The target is DNA-directed RNA polymerase subunit Rpo6 from Thermoprotei: MKESEVISFIKKLPVRVGPPRLTRYEKARIVAARALQLSLGALPLIDISNLPKDPTEIAKEELRRGVLPITLVRIKPSGEKELVPVNKLLELEKKLFGRIEI

The starting design is an 85-residue minibinder: GRIEIGDGEGNEEMKPLVVRMEKRLEELAPDDEELRDRLMALFFIYRERFIDRIAERYGEPTEADEEEFFEEMEDVLEERKEELQ

The two are predicted to dock like this:
Amino acid sequence: MKESEVISFIKKLPVRVGPPRLTRYEKARIVAARALQLSLGALPLIDISNLPKDPTEIAKEELRRGVLPITLVRIKPSGEKELVPVNKLLELEKKLFGRIEI
Amino acid sequence: GRIEIGDGEGNEEMKPLVVRMEKRLEELAPDDEELRDRLMALFFIYRERFIDRIAERYGEPTEADEEEFFEEMEDVLEERKEELQ
Repeated sequence: MKESEVISFIKKLPVRVGPPRLTRYEKARIVAARALQLSLGALPLIDISNLPKDPTEIAKEELRRGVLPITLVRIKPSGEKELVPVNKLLELEKKLFGRIEI
Repeated sequence: GRIEIGDGEGNEEMKPLVVRMEKRLEELAPDDEELRDRLMALFFIYRERFIDRIAERYGEPTEADEEEFFEEMEDVLEERKEELQ
């Protein structure tokens, strides 16, 4: 991505609270929460016939494939909140960094 | 489903350099929260580039590498401030 394109993109401020990608902490929390749901009997949202049956690994793949209907509530110290769909942050990460790391 | 994330709650983005840059940006743009958010977003992009550059050489950045990066970013973000306003 050219430097001028990065500047133009950042001026739009695609998210107001936090970085323009899922942080490592956010990814871990999403995966942990989803893995718990799967452990309690929730149905996978992807075909798992060729995956390890470990709930954590299934949750990671669900996140990677962008099928999780999850919204983050990011909160500044000021108390300001922003609701950011997880899939928006995945799209931003791919656009800005060329890949999504889970 | 919703997941709540507060600033400073075990976020990898709370590493010392991130906290230090946030403090510096309050000095650089004290009255413009949106500008501070734009500058911080740019800092995160440049940090990812820095980490990638170090990884191509040999592993992880030293404290000296991080200090040099931070000092460079102070200058770069100050120069870019007007472009992001």

The site has two main parts. The binder's first strand pairs with the backbone of target T71, V73 and I75, while its second and third helices cover a hydrophobic surface around target I7, I10, P19 and L96. Charged groups, including target E3, R21 and K76, border that surface.

All structures and binding outcomes here are computed predictions, not measurements. Each variant is compared with the baseline, the best design up to that point. Residues belong to the binder unless marked as the target's.

E4I with A41Q is predicted to favor binding, and both substitutions enter the baseline. A41, in the second helix, touches only target I10. The longer glutamine also reaches target L13, and its amide hydrogen-bonds to the backbone of target G18. On the strand, I4 keeps target V73 but gives up target R29 and I75. The contacts suggest Q41 as the source of the gain, although neither substitution is tested alone.

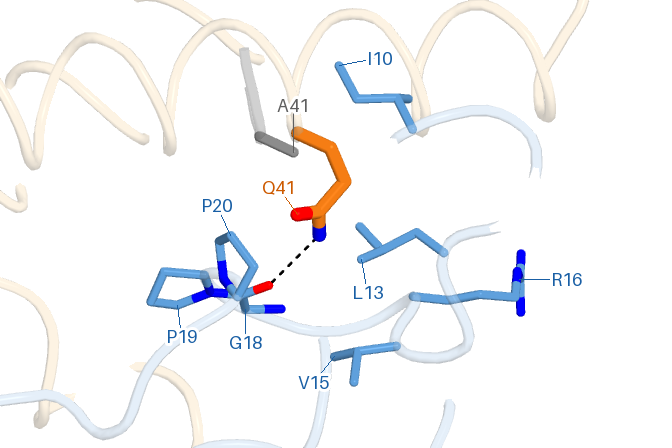
A41Q is shown near target I10, L13 and G18, with the old side chain gray, the new one orange and target residues blue. In every panel, a dashed line is a polar contact in that particular model; the description keeps to bonds found in a majority of the models.

Introducing I4E, Q41A and F70Y decreases predicted affinity. E4 recovers its earlier contacts, but alanine cannot reach target L13 or G18. Position 70 makes no lasting contact with either ring. The restored strand contacts apparently do not make up for losing the glutamine.

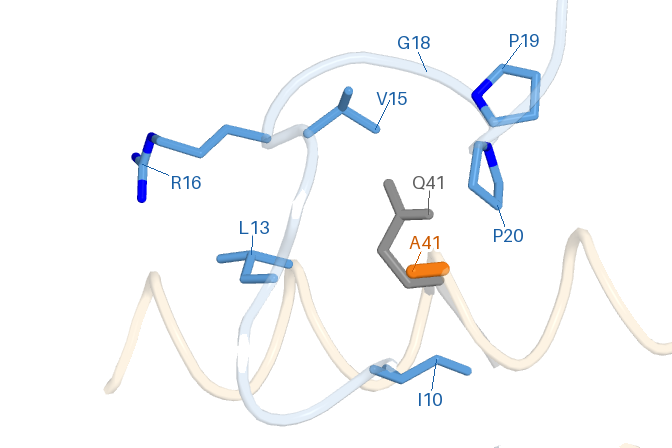
Q41A is shown near target I10, L13 and G18.

For the I45V and E48Y variant, modelled binding is on a par with the baseline, which is kept. The smaller V45 stays against target L96 and exchanges target I10 for F97. Y48 gives up the salt bridge to target R21 but lies against target P19, R21 and F97. Added ring packing may offset the lost charge pair.

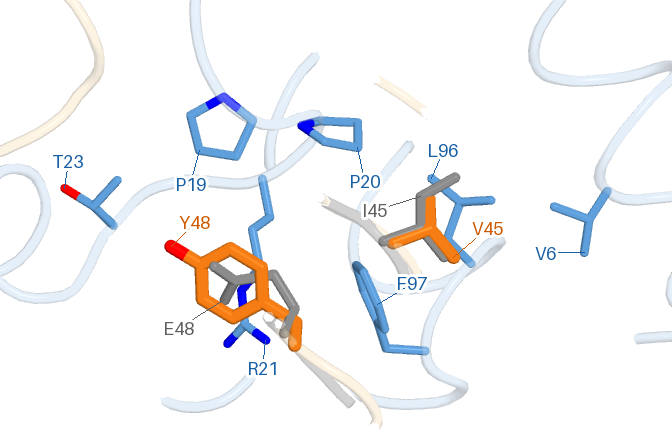
I45V and E48Y are shown with target P19, R21, L96 and F97.

The predicted effect of R38Y with E83M is a large reduction in binding. Y38 touches target I10 and K11, as arginine does. M83, however, loses the glutamate's contacts with target I7 and K11. Nearby, L84 leaves target I7 and I10, and R80 loses its salt bridge to target E3, suggesting that the end of the third helix loosens.

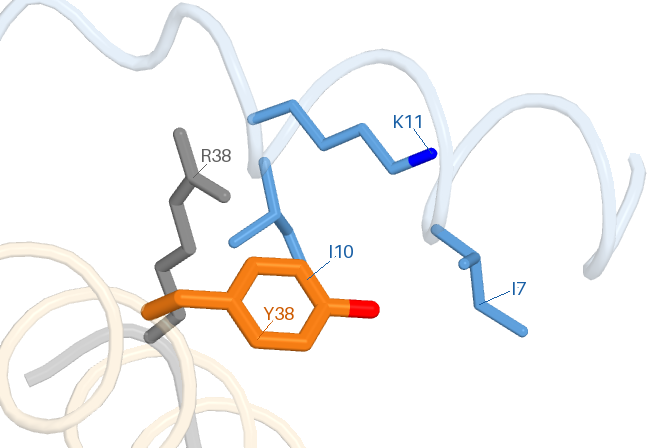
R38Y is shown beside target I7, I10 and K11.

E83Q with L84V has a neutral influence on predicted binding, and neither is retained. Q83 only grazes target I7 and K11, which E83 contacts more fully, but V84 preserves the leucine's packing against target I7 and I10. A smaller hydrophobic side chain seems adequate as long as it covers this patch.

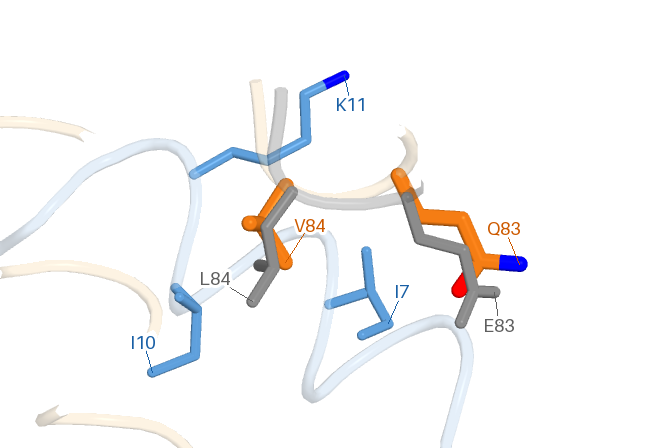
L84V and E83Q are shown with target I7, I10 and K11.

Introducing I4R, G8I and E9D leaves predicted affinity about the same, so the baseline stands. R4 loses contact with target V73, while I8 packs against target R29 and L72, which a glycine has no side chain to do. Position 9 stays peripheral with either acid. Packing gained in the loop may balance packing lost on the strand.

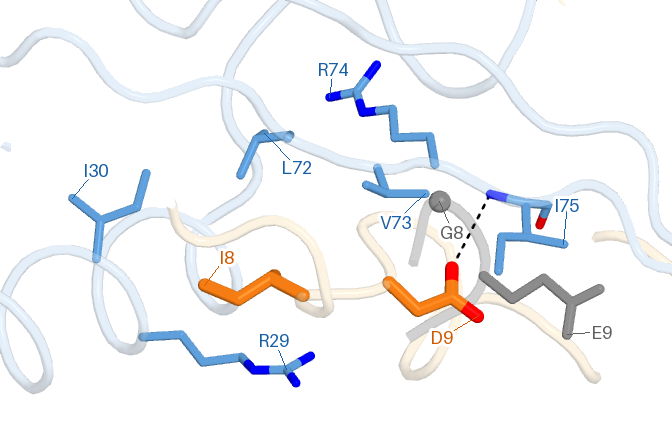
G8I and E9D are shown near target R29, L72 and V73, with the old binder laid onto the new pose.

For the I4E, Q41A and E83S variant, the computed result is a loss of binding. E4 regains a backbone hydrogen bond to target R29, but A41 again forfeits target L13 and G18, and the short S83 scarcely reaches target I7 and K11. This fits a useful role for Q41, though the serine may share responsibility.

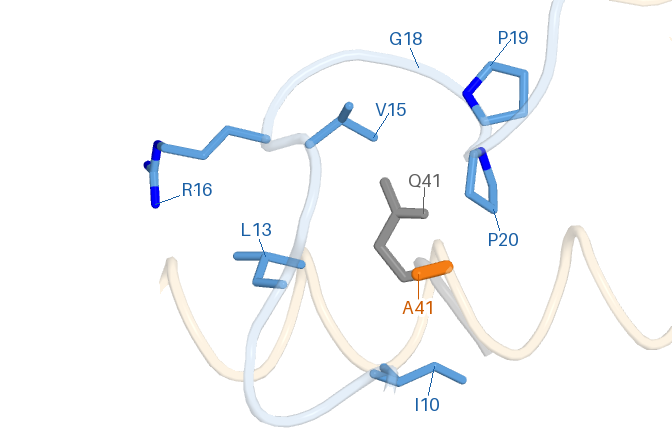
Q41A is shown among target I10, L13, R16 and G18.

The effect of I5T, L42I and Y46N on modelled binding is a reduction. T5 makes a backbone hydrogen bond to target R29 but loses the isoleucine's packing against target R29 and L72 and its pairing with target V73. I42 touches target I7 as well as I10. N46 is much shorter than tyrosine and loses the hydrogen bond and packing with target E3. The losses at either position 5 or 46 could explain the result.

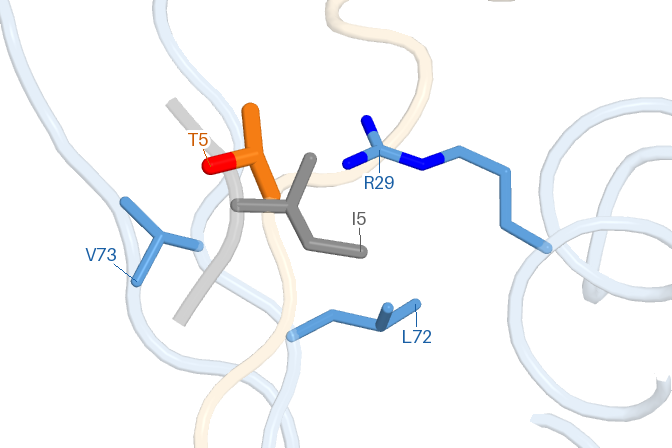
I5T is shown with target R29, L72 and V73.

I5V with E22H is predicted to favor binding, and both are carried forward. H22, in the first helix, rests against target P77, which glutamate only brushes; a flat ring is a good partner for proline. V5 trades contacts just as T5 does, so that trade alone cannot explain either outcome. The strand also rearranges, with R2 now pairing with target P69 and T71.

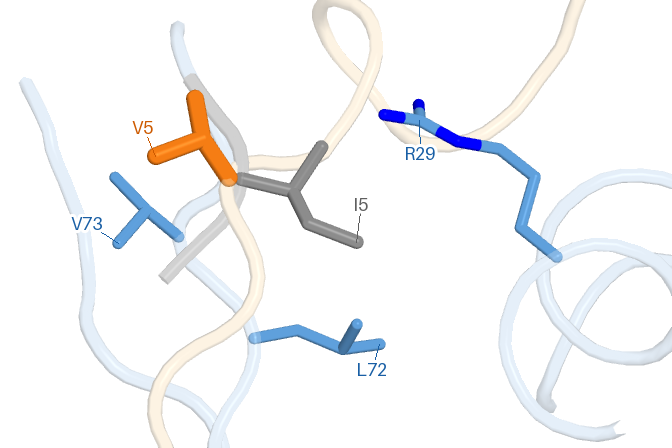
I5V is shown with target R29, L72 and V73.

Introducing E9F and F44V sharply decreases predicted affinity. F9 keeps target G18 and exchanges target K76 for V17 and P77. F44 spans target G18 and P19, whereas valine reaches only the proline. Losing aromatic cover over this loop is a plausible cause, though removing the acid near target K76 may also matter.

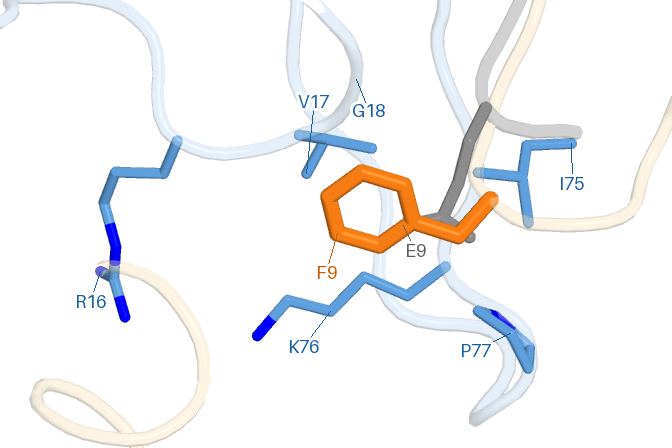
E9F is shown near target V17, G18, K76 and P77.

For the R2Y and T62G variant, predicted binding matches the baseline, which stays in place. Y2 keeps the backbone hydrogen bonds to target P69 and T71 and adds packing against target I70, with no evident benefit. Position 62 has no steady contact before or after. Backbone pairing probably matters more than side-chain identity at position 2.

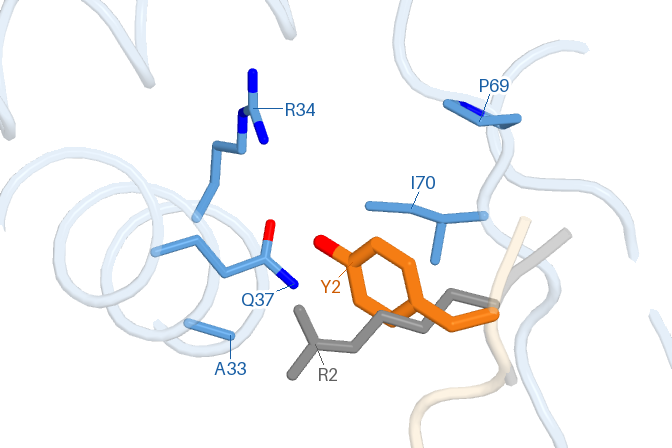
R2Y is shown near target A33, P69 and I70.

The predicted effect of I4E, D7E and K15R is improved binding, and all three join the baseline. The pose shifts, and G1 takes over the pairing with target P69 and T71. Position 4 leaves the hydrophobic group of target I30, I70 and L72; as glutamate, it lies against target V73 and I75 and forms a salt bridge with target K81.

D7 only skims target R29, but the longer E7 packs against target V17 and G18, hydrogen-bonds to the latter's backbone and pairs with target I75. R15 comes just within reach of target P77, where lysine has no stable contact. Since I4E also appears in two losing variants, its value probably depends on its companions and on how the strand sits.

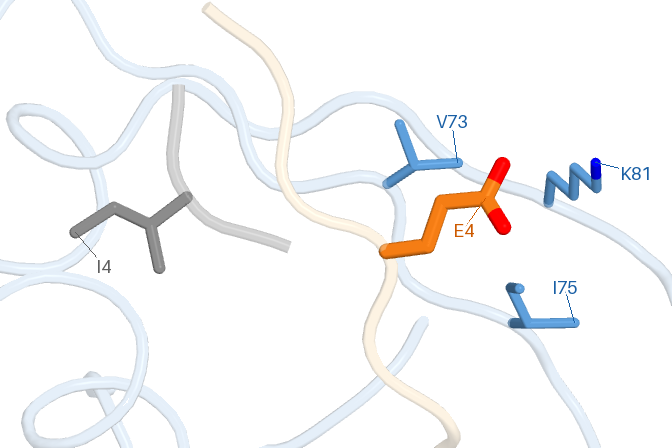
I4E is shown with target V73, I75 and K81, with the old binder laid onto the new pose.

R2Y with F44W has a neutral influence on modelled binding and is not adopted. Y2 touches target T71 in addition to V73. W44 covers target G18 and P19 just as phenylalanine does, suggesting that either ring serves and extra bulk adds little.

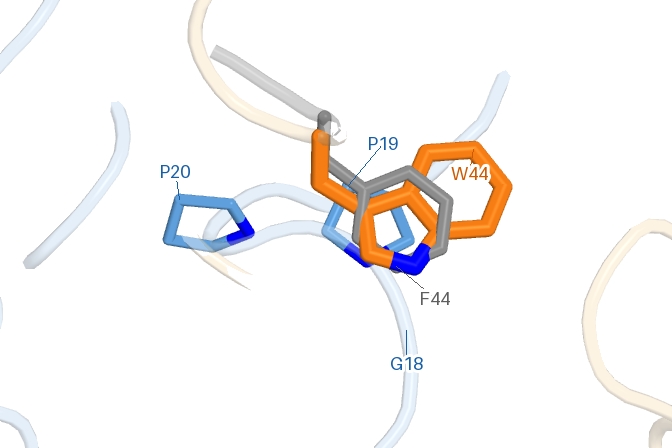
F44W is shown against target G18, P19 and P20.

Introducing E7Y and R15S decreases predicted affinity. Y7 pairs with target V73 and packs against target R74 and I75, abandoning the glutamate's hold on target V17 and G18. Several neighboring strand contacts also disappear. S15 loses only a glancing contact with target P77, so position 7 is the likelier cause.

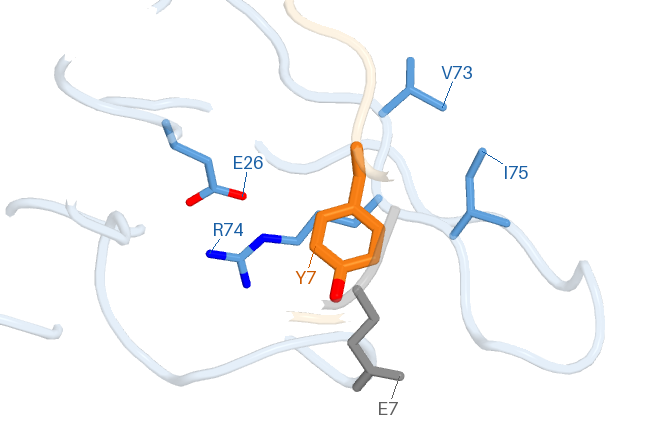
E7Y is shown near target V73, R74 and I75, with the old binder laid onto the new pose.

For the R2V and E48Q variant, computed binding is level with the baseline, which is unchanged. V2 retains little of the arginine's contact with target V73. Q48 replaces the salt bridge to target R21 with a hydrogen bond and still touches target F97. As with Y48, a negative charge here appears dispensable.

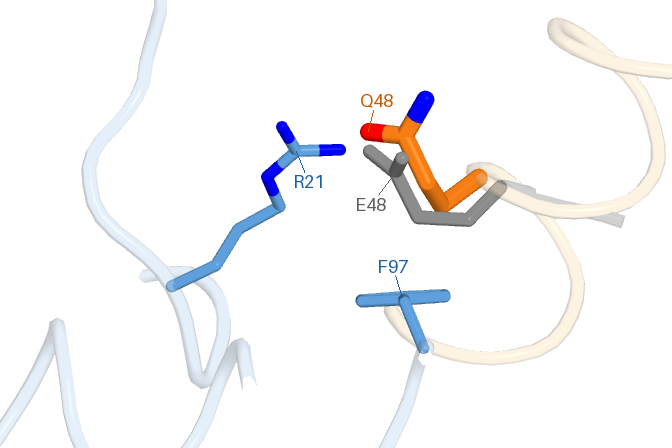
E48Q is shown with target R21 and F97.

The effect of D37Y with F44T is a large reduction in predicted binding. Y37 still touches target R16 but cannot form the aspartate's salt bridges to target R16 and K76. T44, like V44, keeps target P19 and loses target G18. Both losses are plausible causes, and this variant cannot separate them.

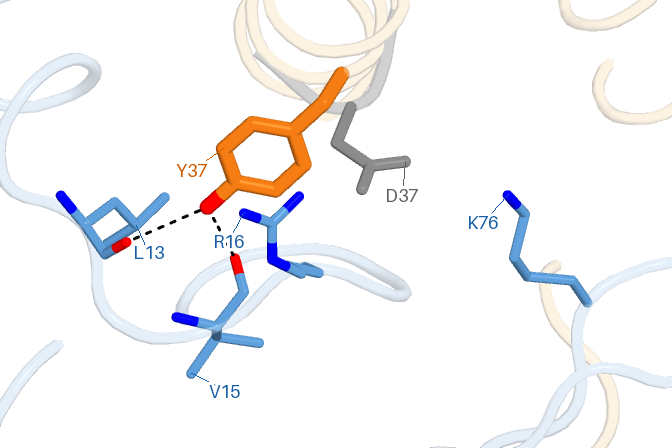
D37Y is shown near target L13, R16 and K76.

The best design carries I5V, D7E, K15R, E22H and A41Q, with position 4 back at glutamate. Its modelled interface is confident, and it is predicted to bind far better than the start: GRIEVGEGEGNEEMRPLVVRMHKRLEELAPDDEELRDRLMQLFFIYRERFIDRIAERYGEPTEADEEEFFEEMEDVLEERKEELQ

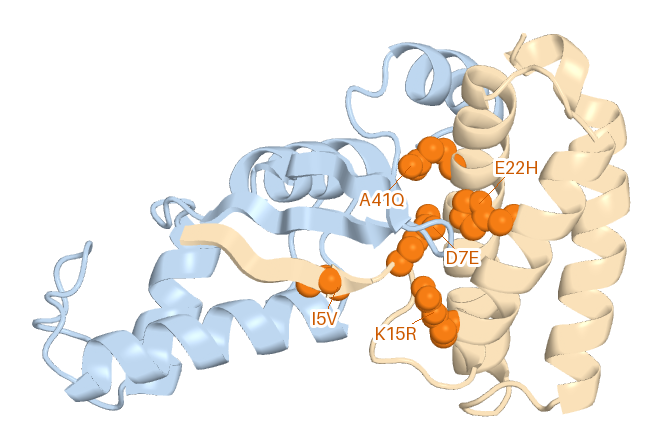
The final complex is shown with the target pale blue, the binder pale orange and the side chains that differ from the start as orange spheres.

The predictions favor a binder that joins backbone pairing to helical packing, although substitutions made in groups leave each position's role an inference. Positions 1, 3, 5 and 7 pair along target P69 to I75, with hydrophobic side chains at 3 and 5. Glutamate at 7 and glutamine at 41 reach the backbone of target G18, an aromatic ring at 44 covers target G18 and P19, and histidine at 22 meets target P77. Aliphatic residues at 42, 45 and 84 cover the patch around target I10. At the edges, the models favor an acid at 37 for target R16 and K76, with Y46, R49 and R80 engaging target E3.

Positions 2 and 48 tolerate varied side chains. The changes to avoid are those seen in variants with weaker predicted binding: small residues at 41, 44 or 46, tyrosine in place of the acids at 7 or 37, and combinations that lift the third helix off target I7 and I10.